Reading a Minibinder Against a Conexibacter Deaminase, One Change at a Time

The target is 2-iminobutanoate/2-iminopropanoate deaminase from Conexibacter.

Target sequence: MKRQVRTDKTPAPSGSYSQAIVSGGVVYTAGQGPFRPGSDEPVGEDVAAQTRQTLENLAAVLEAAGSSMEAVVKTTVFLHDLGEFAEFDAVYAEYFPDPKPARSTIGCDLGFFKVEIEAVAAVTS

Starting binder, an 85-residue minibinder: SELTPEEQEVRELLRAGPPRDAMRLLRESGLPRESLVRVVRAYMHGLKMAEKFRLHAELSLEDREEFYELMYAAIALAAAERAAQ

Predicted starting complex, target first:
Amino acid sequence: MKRQVRTDKTPAPSGSYSQAIVSGGVVYTAGQGPFRPGSDEPVGEDVAAQTRQTLENLAAVLEAAGSSMEAVVKTTVFLHDLGEFAEFDAVYAEYFPDPKPARSTIGCDLGFFKVEIEAVAAVTS
Amino acid sequence: SELTPEEQEVRELLRAGPPRDAMRLLRESGLPRESLVRVVRAYMHGLKMAEKFRLHAELSLEDREEFYELMYAAIALAAAERAAQ
Repeated sequence: MKRQVRTDKTPAPSGSYSQAIVSGGVVYTAGQGPFRPGSDEPVGEDVAAQTRQTLENLAAVLEAAGSSMEAVVKTTVFLHDLGEFAEFDAVYAEYFPDPKPARSTIGCDLGFFKVEIEAVAAVTS
Repeated sequence: SELTPEEQEVRELLRAGPPRDAMRLLRESGLPRESLVRVVRAYMHGLKMAEKFRLHAELSLEDREEFYELMYAAIALAAAERAAQ
């Protein structure tokens, strides 16, 4: 049985999906982007600022799901420009305590913003 | 925050036409750069996410570079204004 996670602390879905789903004690988040609730304008003009906002959104949706950044086991990172990997990674490293989650980092055309991150995490209570 | 009547007229032209024409209309408007920045921001705020993706797909590579430079200029100004408060 799956449970929908809803929170007003991250942007509402802009399409046909949930902010996160909990099933079998596991949280599966939607890809988080660099946006504030109620806005689809990217926060910040560089990948560092956009990564910060994206990870703040990830933390908020995880909290709403009964989880945390410490409980994340896997992330998938979509970067608009792989040439910005180091700048992205420096900020990313600040948000995850050791041991850091497994990660895939993929370059792809995100259009008008620079980073999107989804996560899989254990529910903690 | 609010557009001048001339800026609003250009924004309306962008909304009325196909997305591929957006940067051409901005160039043809004769508006100074600061006005183009405001118009681009207002135009983008009026688009749903799917429309932003369509705009991206329809713009040429050259137009994307110029258009997004204006968009990021608007974002930088807004961030600077918030930090000054």

Every structure and every binding outcome in this talk is computed; none of it has been measured at the bench.

The first variant has glutamate in place of Ile75, and the model predicts a large loss of affinity. Ile75 sits on the binder's helix 5, where it packs against the target's Glu41, Pro42 and Gly44. With glutamate there, the model no longer finds a placement it trusts, so there are no new contacts to read. A likely reason is charge: the change sets a negative side chain beside the target's own Glu41. The starting design stays the current lead.

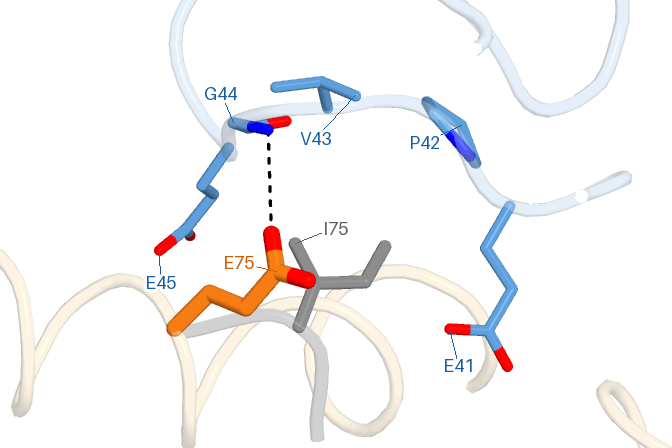
Glutamate in place of Ile75, with the old side chain in gray, the new one in orange and the target's Glu41, Pro42, Val43, Gly44 and Glu45 in blue. In every panel, a dashed line is a polar contact in that particular model; the description keeps to bonds found in a majority of the models.

Next, glutamine in place of Met49. The computed verdict is strongly destabilizing for binding. Met49, on helix 4 of the binder, lies against the target's Ser14, Phe35, Asp40 and Phe112. Glutamine is close to methionine in size but much more polar, and that probably suits the two phenylalanines poorly. The predicted position of the binder becomes uncertain, and the starting design is still the one to beat.

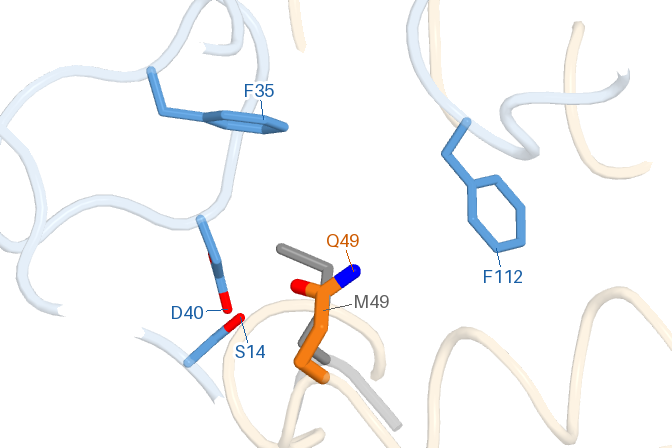
Glutamine in place of Met49, shown with the target's Ser14, Phe35, Asp40 and Phe112.

Now two changes together: tryptophan in place of Phe53 and serine in place of Ala76. Put both into the binder, and predicted affinity for the target falls a long way. Phe53, on helix 4, packs on the target's Phe112 and Phe113; Ala76, on helix 5, rests against the target's Glu45. The model can't place this variant reliably. Tryptophan's extra bulk may be hard to fit, but the pair can't tell us which change does the harm. The lead doesn't move.

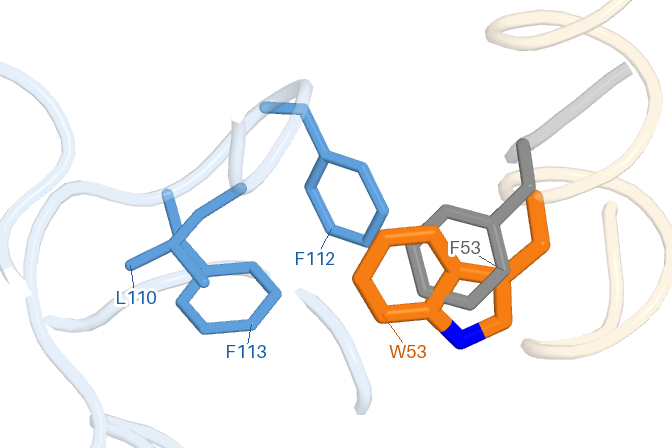
Tryptophan in place of Phe53, shown with the target's Leu110, Phe112 and Phe113.

Another pair: glutamine in place of Met49, as before, with lysine in place of Arg64. In the modelled complex, this variant binds far less favorably than the current lead. Arg64, on helix 5, makes only slight contact with the target's Asp109, and lysine keeps its positive charge. Glutamine at position 49 is already predicted to be costly by itself, so it may account for the result. What lysine adds or subtracts stays unknown, because again no dependable pose emerges. The starting design remains the lead.

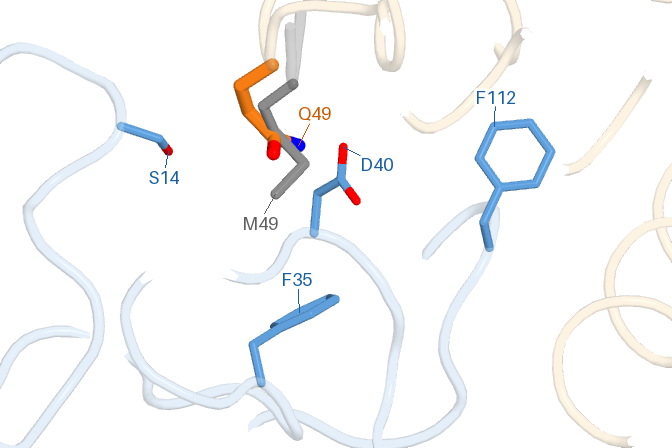
Glutamine in place of Met49, here in the variant that also carries lysine at position 64, with the target's Ser14, Phe35, Asp40 and Phe112.

The next variant has valine in place of Tyr72, and predicted affinity drops steeply. Tyr72 is a busy residue on helix 5. It packs on the target's Glu45 and Lys114, and its side chain hydrogen-bonds to the target's Gln50 and to the backbone of the target's Phe112. Valine's side chain can't form hydrogen bonds, which is probably much of the trouble. The binding position is left unresolved, and the lead is unchanged.

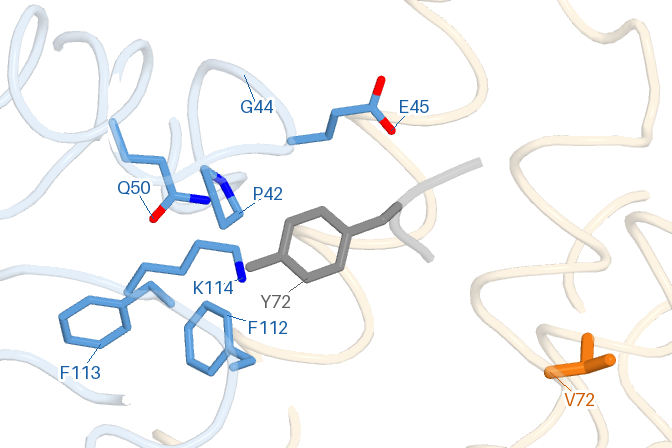
Valine in place of Tyr72, laid onto the earlier design's pose, with the target's Pro42, Gly44, Glu45, Gln50, Phe112, Phe113 and Lys114.

Stay on helix 5 and put tryptophan in place of Tyr68. The prediction is strongly destabilizing for binding. Tyr68 packs on the target's Phe112. Tryptophan is aromatic too, so losing a ring can't be the explanation; its larger size may be. The model gives no trustworthy arrangement to check that against, so the contacts leave the question open. We carry on from the starting design.

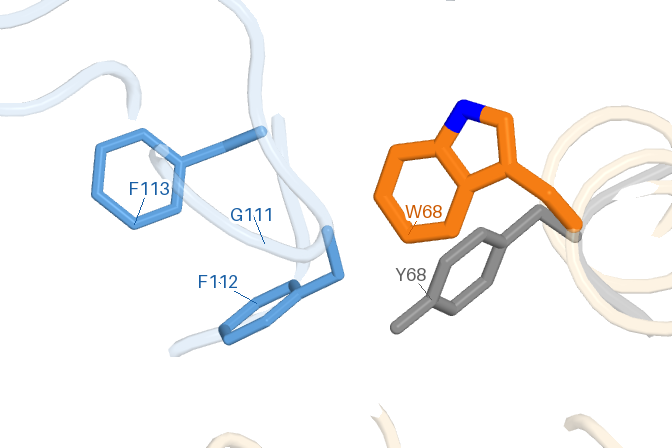
Tryptophan in place of Tyr68, laid onto the earlier design's pose, with the target's Gly111, Phe112 and Phe113.

Back to position 72, this time with lysine in place of Tyr72. With this change, affinity for the target is predicted to fall sharply. Lysine, unlike valine, can form hydrogen bonds, and it could in principle pair with the target's Glu45. But it has no aromatic ring, and it brings a positive charge close to the target's Lys114. Either could contribute. The modelled placement is again unreliable, and the lead stays put.

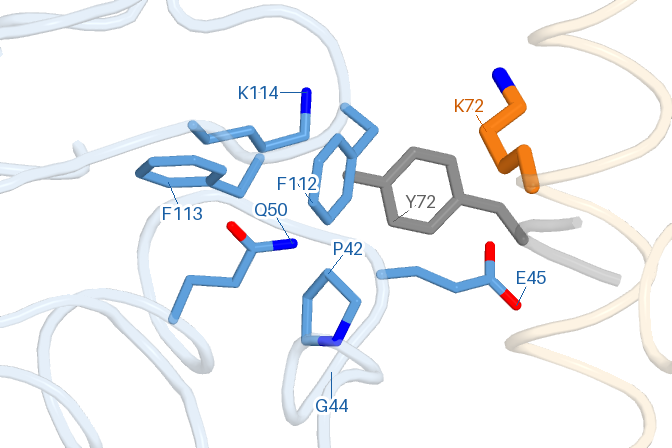
Lysine in place of Tyr72, shown with the target's Pro42, Gly44, Glu45, Gln50, Phe112, Phe113 and Lys114.

Now valine in place of Lys52. In the computed complex, this variant binds much less favorably than the current lead. Lys52, on helix 4, does two jobs: it forms a salt bridge with the target's Asp40, and it packs on both Asp40 and the target's Phe112. Valine might keep some greasy contact, but it has no charge to offer the aspartate, which is the likely cost. No firm pose comes out, and the starting design is kept.

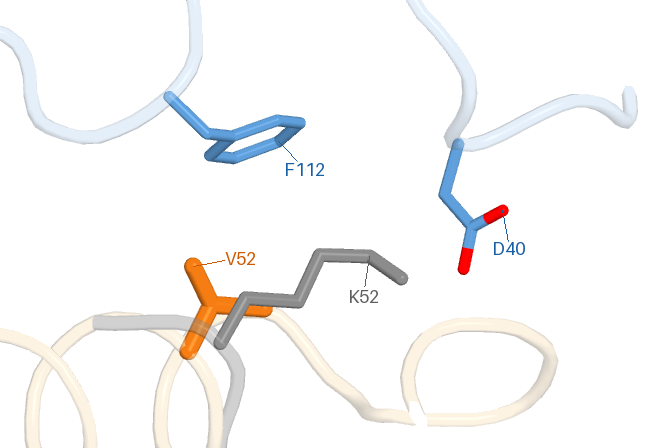
Valine in place of Lys52, shown with the target's Asp40 and Phe112.

The next variant makes two changes on helix 5: phenylalanine in place of Met71 and phenylalanine in place of Arg82. Predicted affinity shows a large gain. Met71 packs on the target's Phe112; Phe71 packs there and on the target's Pro42 as well. Arg82 sits near the target's Arg36, like charge facing like, whereas Phe82 packs on that arginine. Nearby, Ile75 gives up its contact with Pro42 and picks up one with the target's Glu45. Both changes look sensible, but they arrive together, so neither can claim the gain. This variant, with Phe71 and Phe82, becomes the current lead.

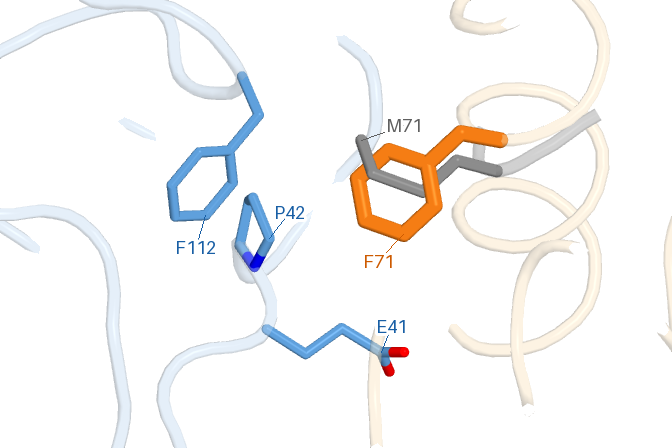
Phenylalanine in place of Met71, shown with the target's Glu41, Pro42 and Phe112.

On that new lead, try methionine in place of Arg41. The computed verdict is strongly destabilizing for binding. Arg41, on helix 3, forms a salt bridge with the target's Glu41. Methionine is uncharged, so that pairing is no longer available, and this probably matters here. The model loses its confident placement, and the lead with Phe71 and Phe82 carries on.

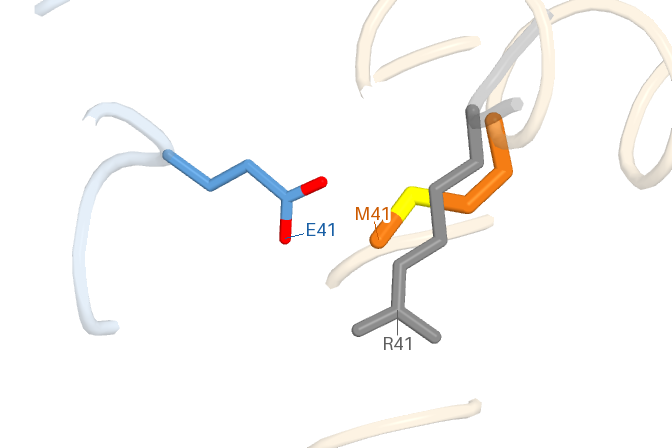
Methionine in place of Arg41, shown with the target's Glu41.

Next, isoleucine in place of His56. Make this change, and affinity for the target is predicted to fall heavily. This time the contacts can be read. His56, on helix 4, hydrogen-bonds to the target's Asp109 and packs on Asp109 and Gly111. Isoleucine keeps only the packing on Gly111, and its side chain can't replace the hydrogen bond. There are knock-on shifts too: the binder's Tyr68 moves from the target's Phe112 to Gly111, and Met49 and Ala76 lose contacts with Asp40 and Glu45. The lead is unchanged.

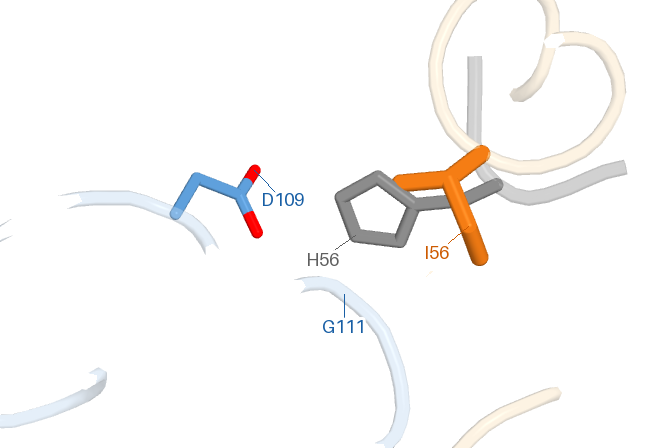
Isoleucine in place of His56, shown with the target's Asp109 and Gly111.

Position 52 returns, now with histidine in place of Lys52. In the modelled complex, the variant binds far less favorably than the current lead. Histidine is shorter than lysine and mostly uncharged at neutral pH, so it is probably a weaker partner for the target's Asp40. The pose is too uncertain to show what happens to the packing on Phe112. Phe71 and Phe82 stay in the lead.

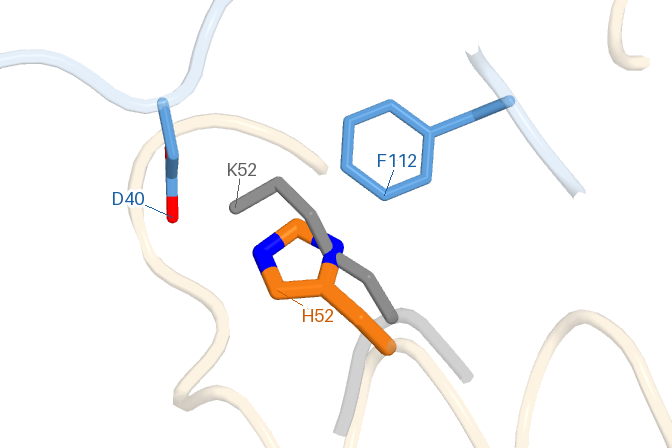
Histidine in place of Lys52, laid onto the earlier design's pose, with the target's Asp40 and Phe112.

Now aspartate in place of Phe82, the residue that was arginine at the start. Predicted affinity shows a clear gain, though a smaller step than the last one. Phe82 packs on the target's Arg36; Asp82 forms a salt bridge with it instead. Opposite charges meeting at the end of helix 5 is the natural reading, and here the change stands alone. The current lead now carries Phe71 and Asp82.

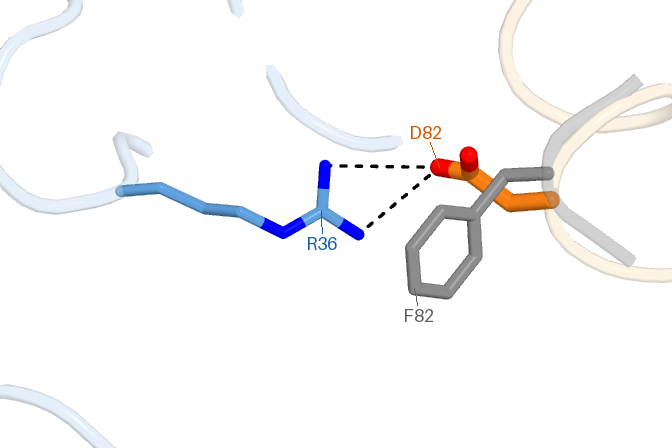
Aspartate in place of Phe82, shown with the target's Arg36.

Two changes again: tyrosine in place of Arg41 and tryptophan in place of Phe53. The prediction is strongly destabilizing for binding. Locally, neither looks bad. Tyr41 hydrogen-bonds to the target's Glu41 and packs on it, and Trp53 keeps Phe112 and Phe113 while adding the target's Leu110. Elsewhere, though, Asp82 loses its salt bridge with Arg36, and Phe71 loses its packing on Phe112. Perhaps the new side chains shift the binder, but the pair can't be separated. The lead holds.

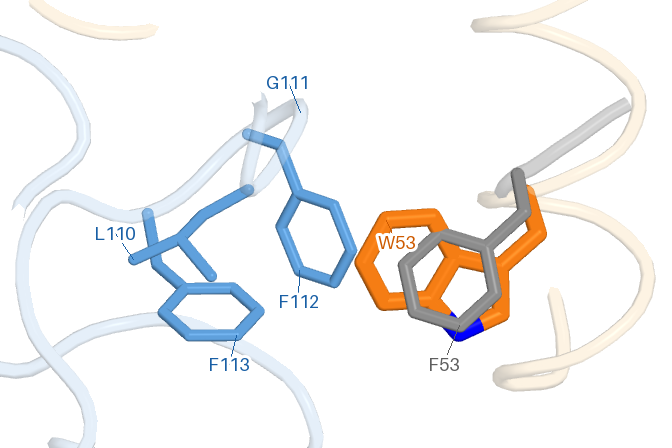
Tryptophan in place of Phe53, shown with the target's Leu110, Gly111, Phe112 and Phe113.

Next, threonine in place of Tyr68. With this change, predicted affinity for the target falls, plainly but less drastically than in the other losses so far. Threonine is small and has no ring, and it makes only marginal contact with the target's Phe112. The binder's Leu55, His56 and Phe67 now touch that phenylalanine, while Met49 and Lys52 let go of it. That regrouping apparently doesn't make up for the tyrosine. The lead stays.

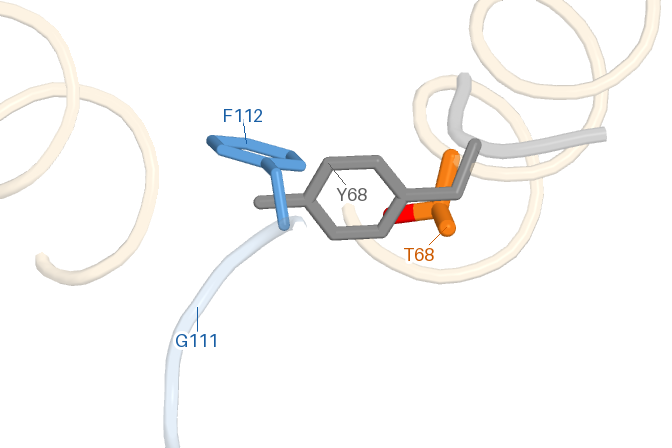
Threonine in place of Tyr68, shown with the target's Gly111 and Phe112.

Then glutamate in place of Asp82. In the computed complex, this variant binds about as favorably as the current lead. Glutamate is one carbon longer but carries the same negative charge, and the salt bridge with the target's Arg36 is still there. Charge seems to count for more than length at this spot. With nothing to separate them, the lead keeps Asp82.

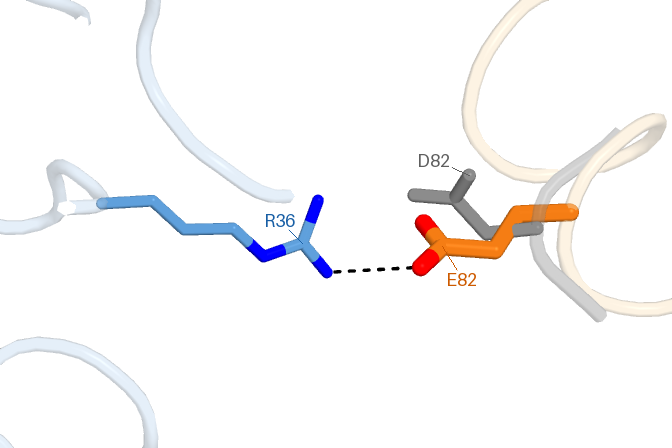
Glutamate in place of Asp82, shown with the target's Arg36.

One more at position 52: glutamine in place of Lys52. Predicted affinity takes a large loss. Glutamine still packs on the target's Phe112, but the salt bridge and the packing on Asp40 are both gone. Tyr68 gains a contact with Gly111 and Ile75 one with Pro42, without rescuing the result. The missing positive charge is the likeliest reason. The lead is not replaced.

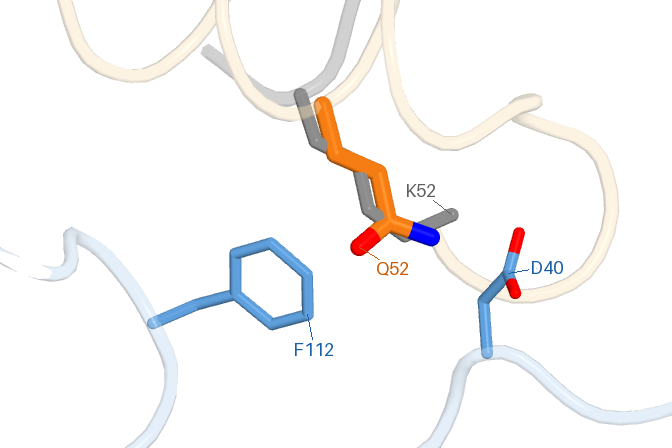
Glutamine in place of Lys52, shown with the target's Asp40 and Phe112.

That was the last variant, so the best design overall is the lead with phenylalanine at 71 and aspartate at 82, predicted to bind far better than the starting design.

Final binder sequence: SELTPEEQEVRELLRAGPPRDAMRLLRESGLPRESLVRVVRAYMHGLKMAEKFRLHAELSLEDREEFYELFYAAIALAAAEDAAQ

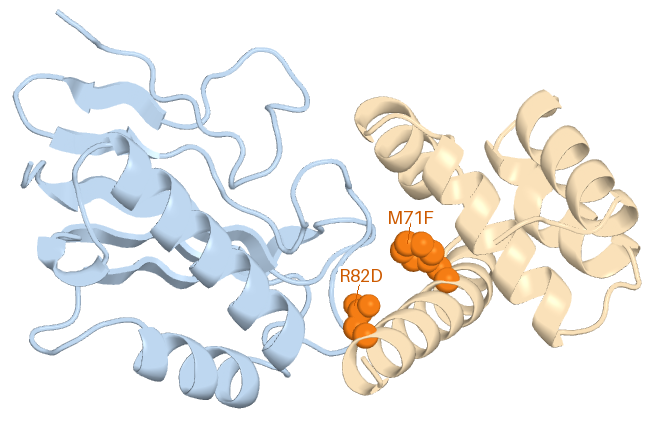
The whole final complex, with the target in pale blue, the binder in pale orange and the side chains that differ from the start as orange spheres.

So what does this target want from a binder? The predictions favor a greasy, aromatic center around the target's Phe112, ringed by well-matched charges. In the center, keep Met49, since polar glutamine fails there, and keep Tyr68, since both a larger and a much smaller side chain do worse. Phe53 looks worth keeping, although tryptophan was tried there only alongside other changes. Phe71 belongs to the best design, but its own share of the gain was never isolated.

Around that center, Lys52 should keep its positive charge for the target's Asp40: valine, histidine and glutamine all fall far short. Arg41 is favored opposite the target's Glu41; methionine fails there, and tyrosine was tested only in a losing pair. At position 82, facing the target's Arg36, choose an acid, either aspartate or glutamate, and avoid a positive charge. Keep His56 for its hydrogen bond to Asp109, and Tyr72, which combines a ring with hydrogen bonds that neither valine nor lysine reproduces in the predictions. At Ile75, stay greasy and avoid a negative charge near Glu41. Positions 64 and 76 remain open, because their changes were never tried alone.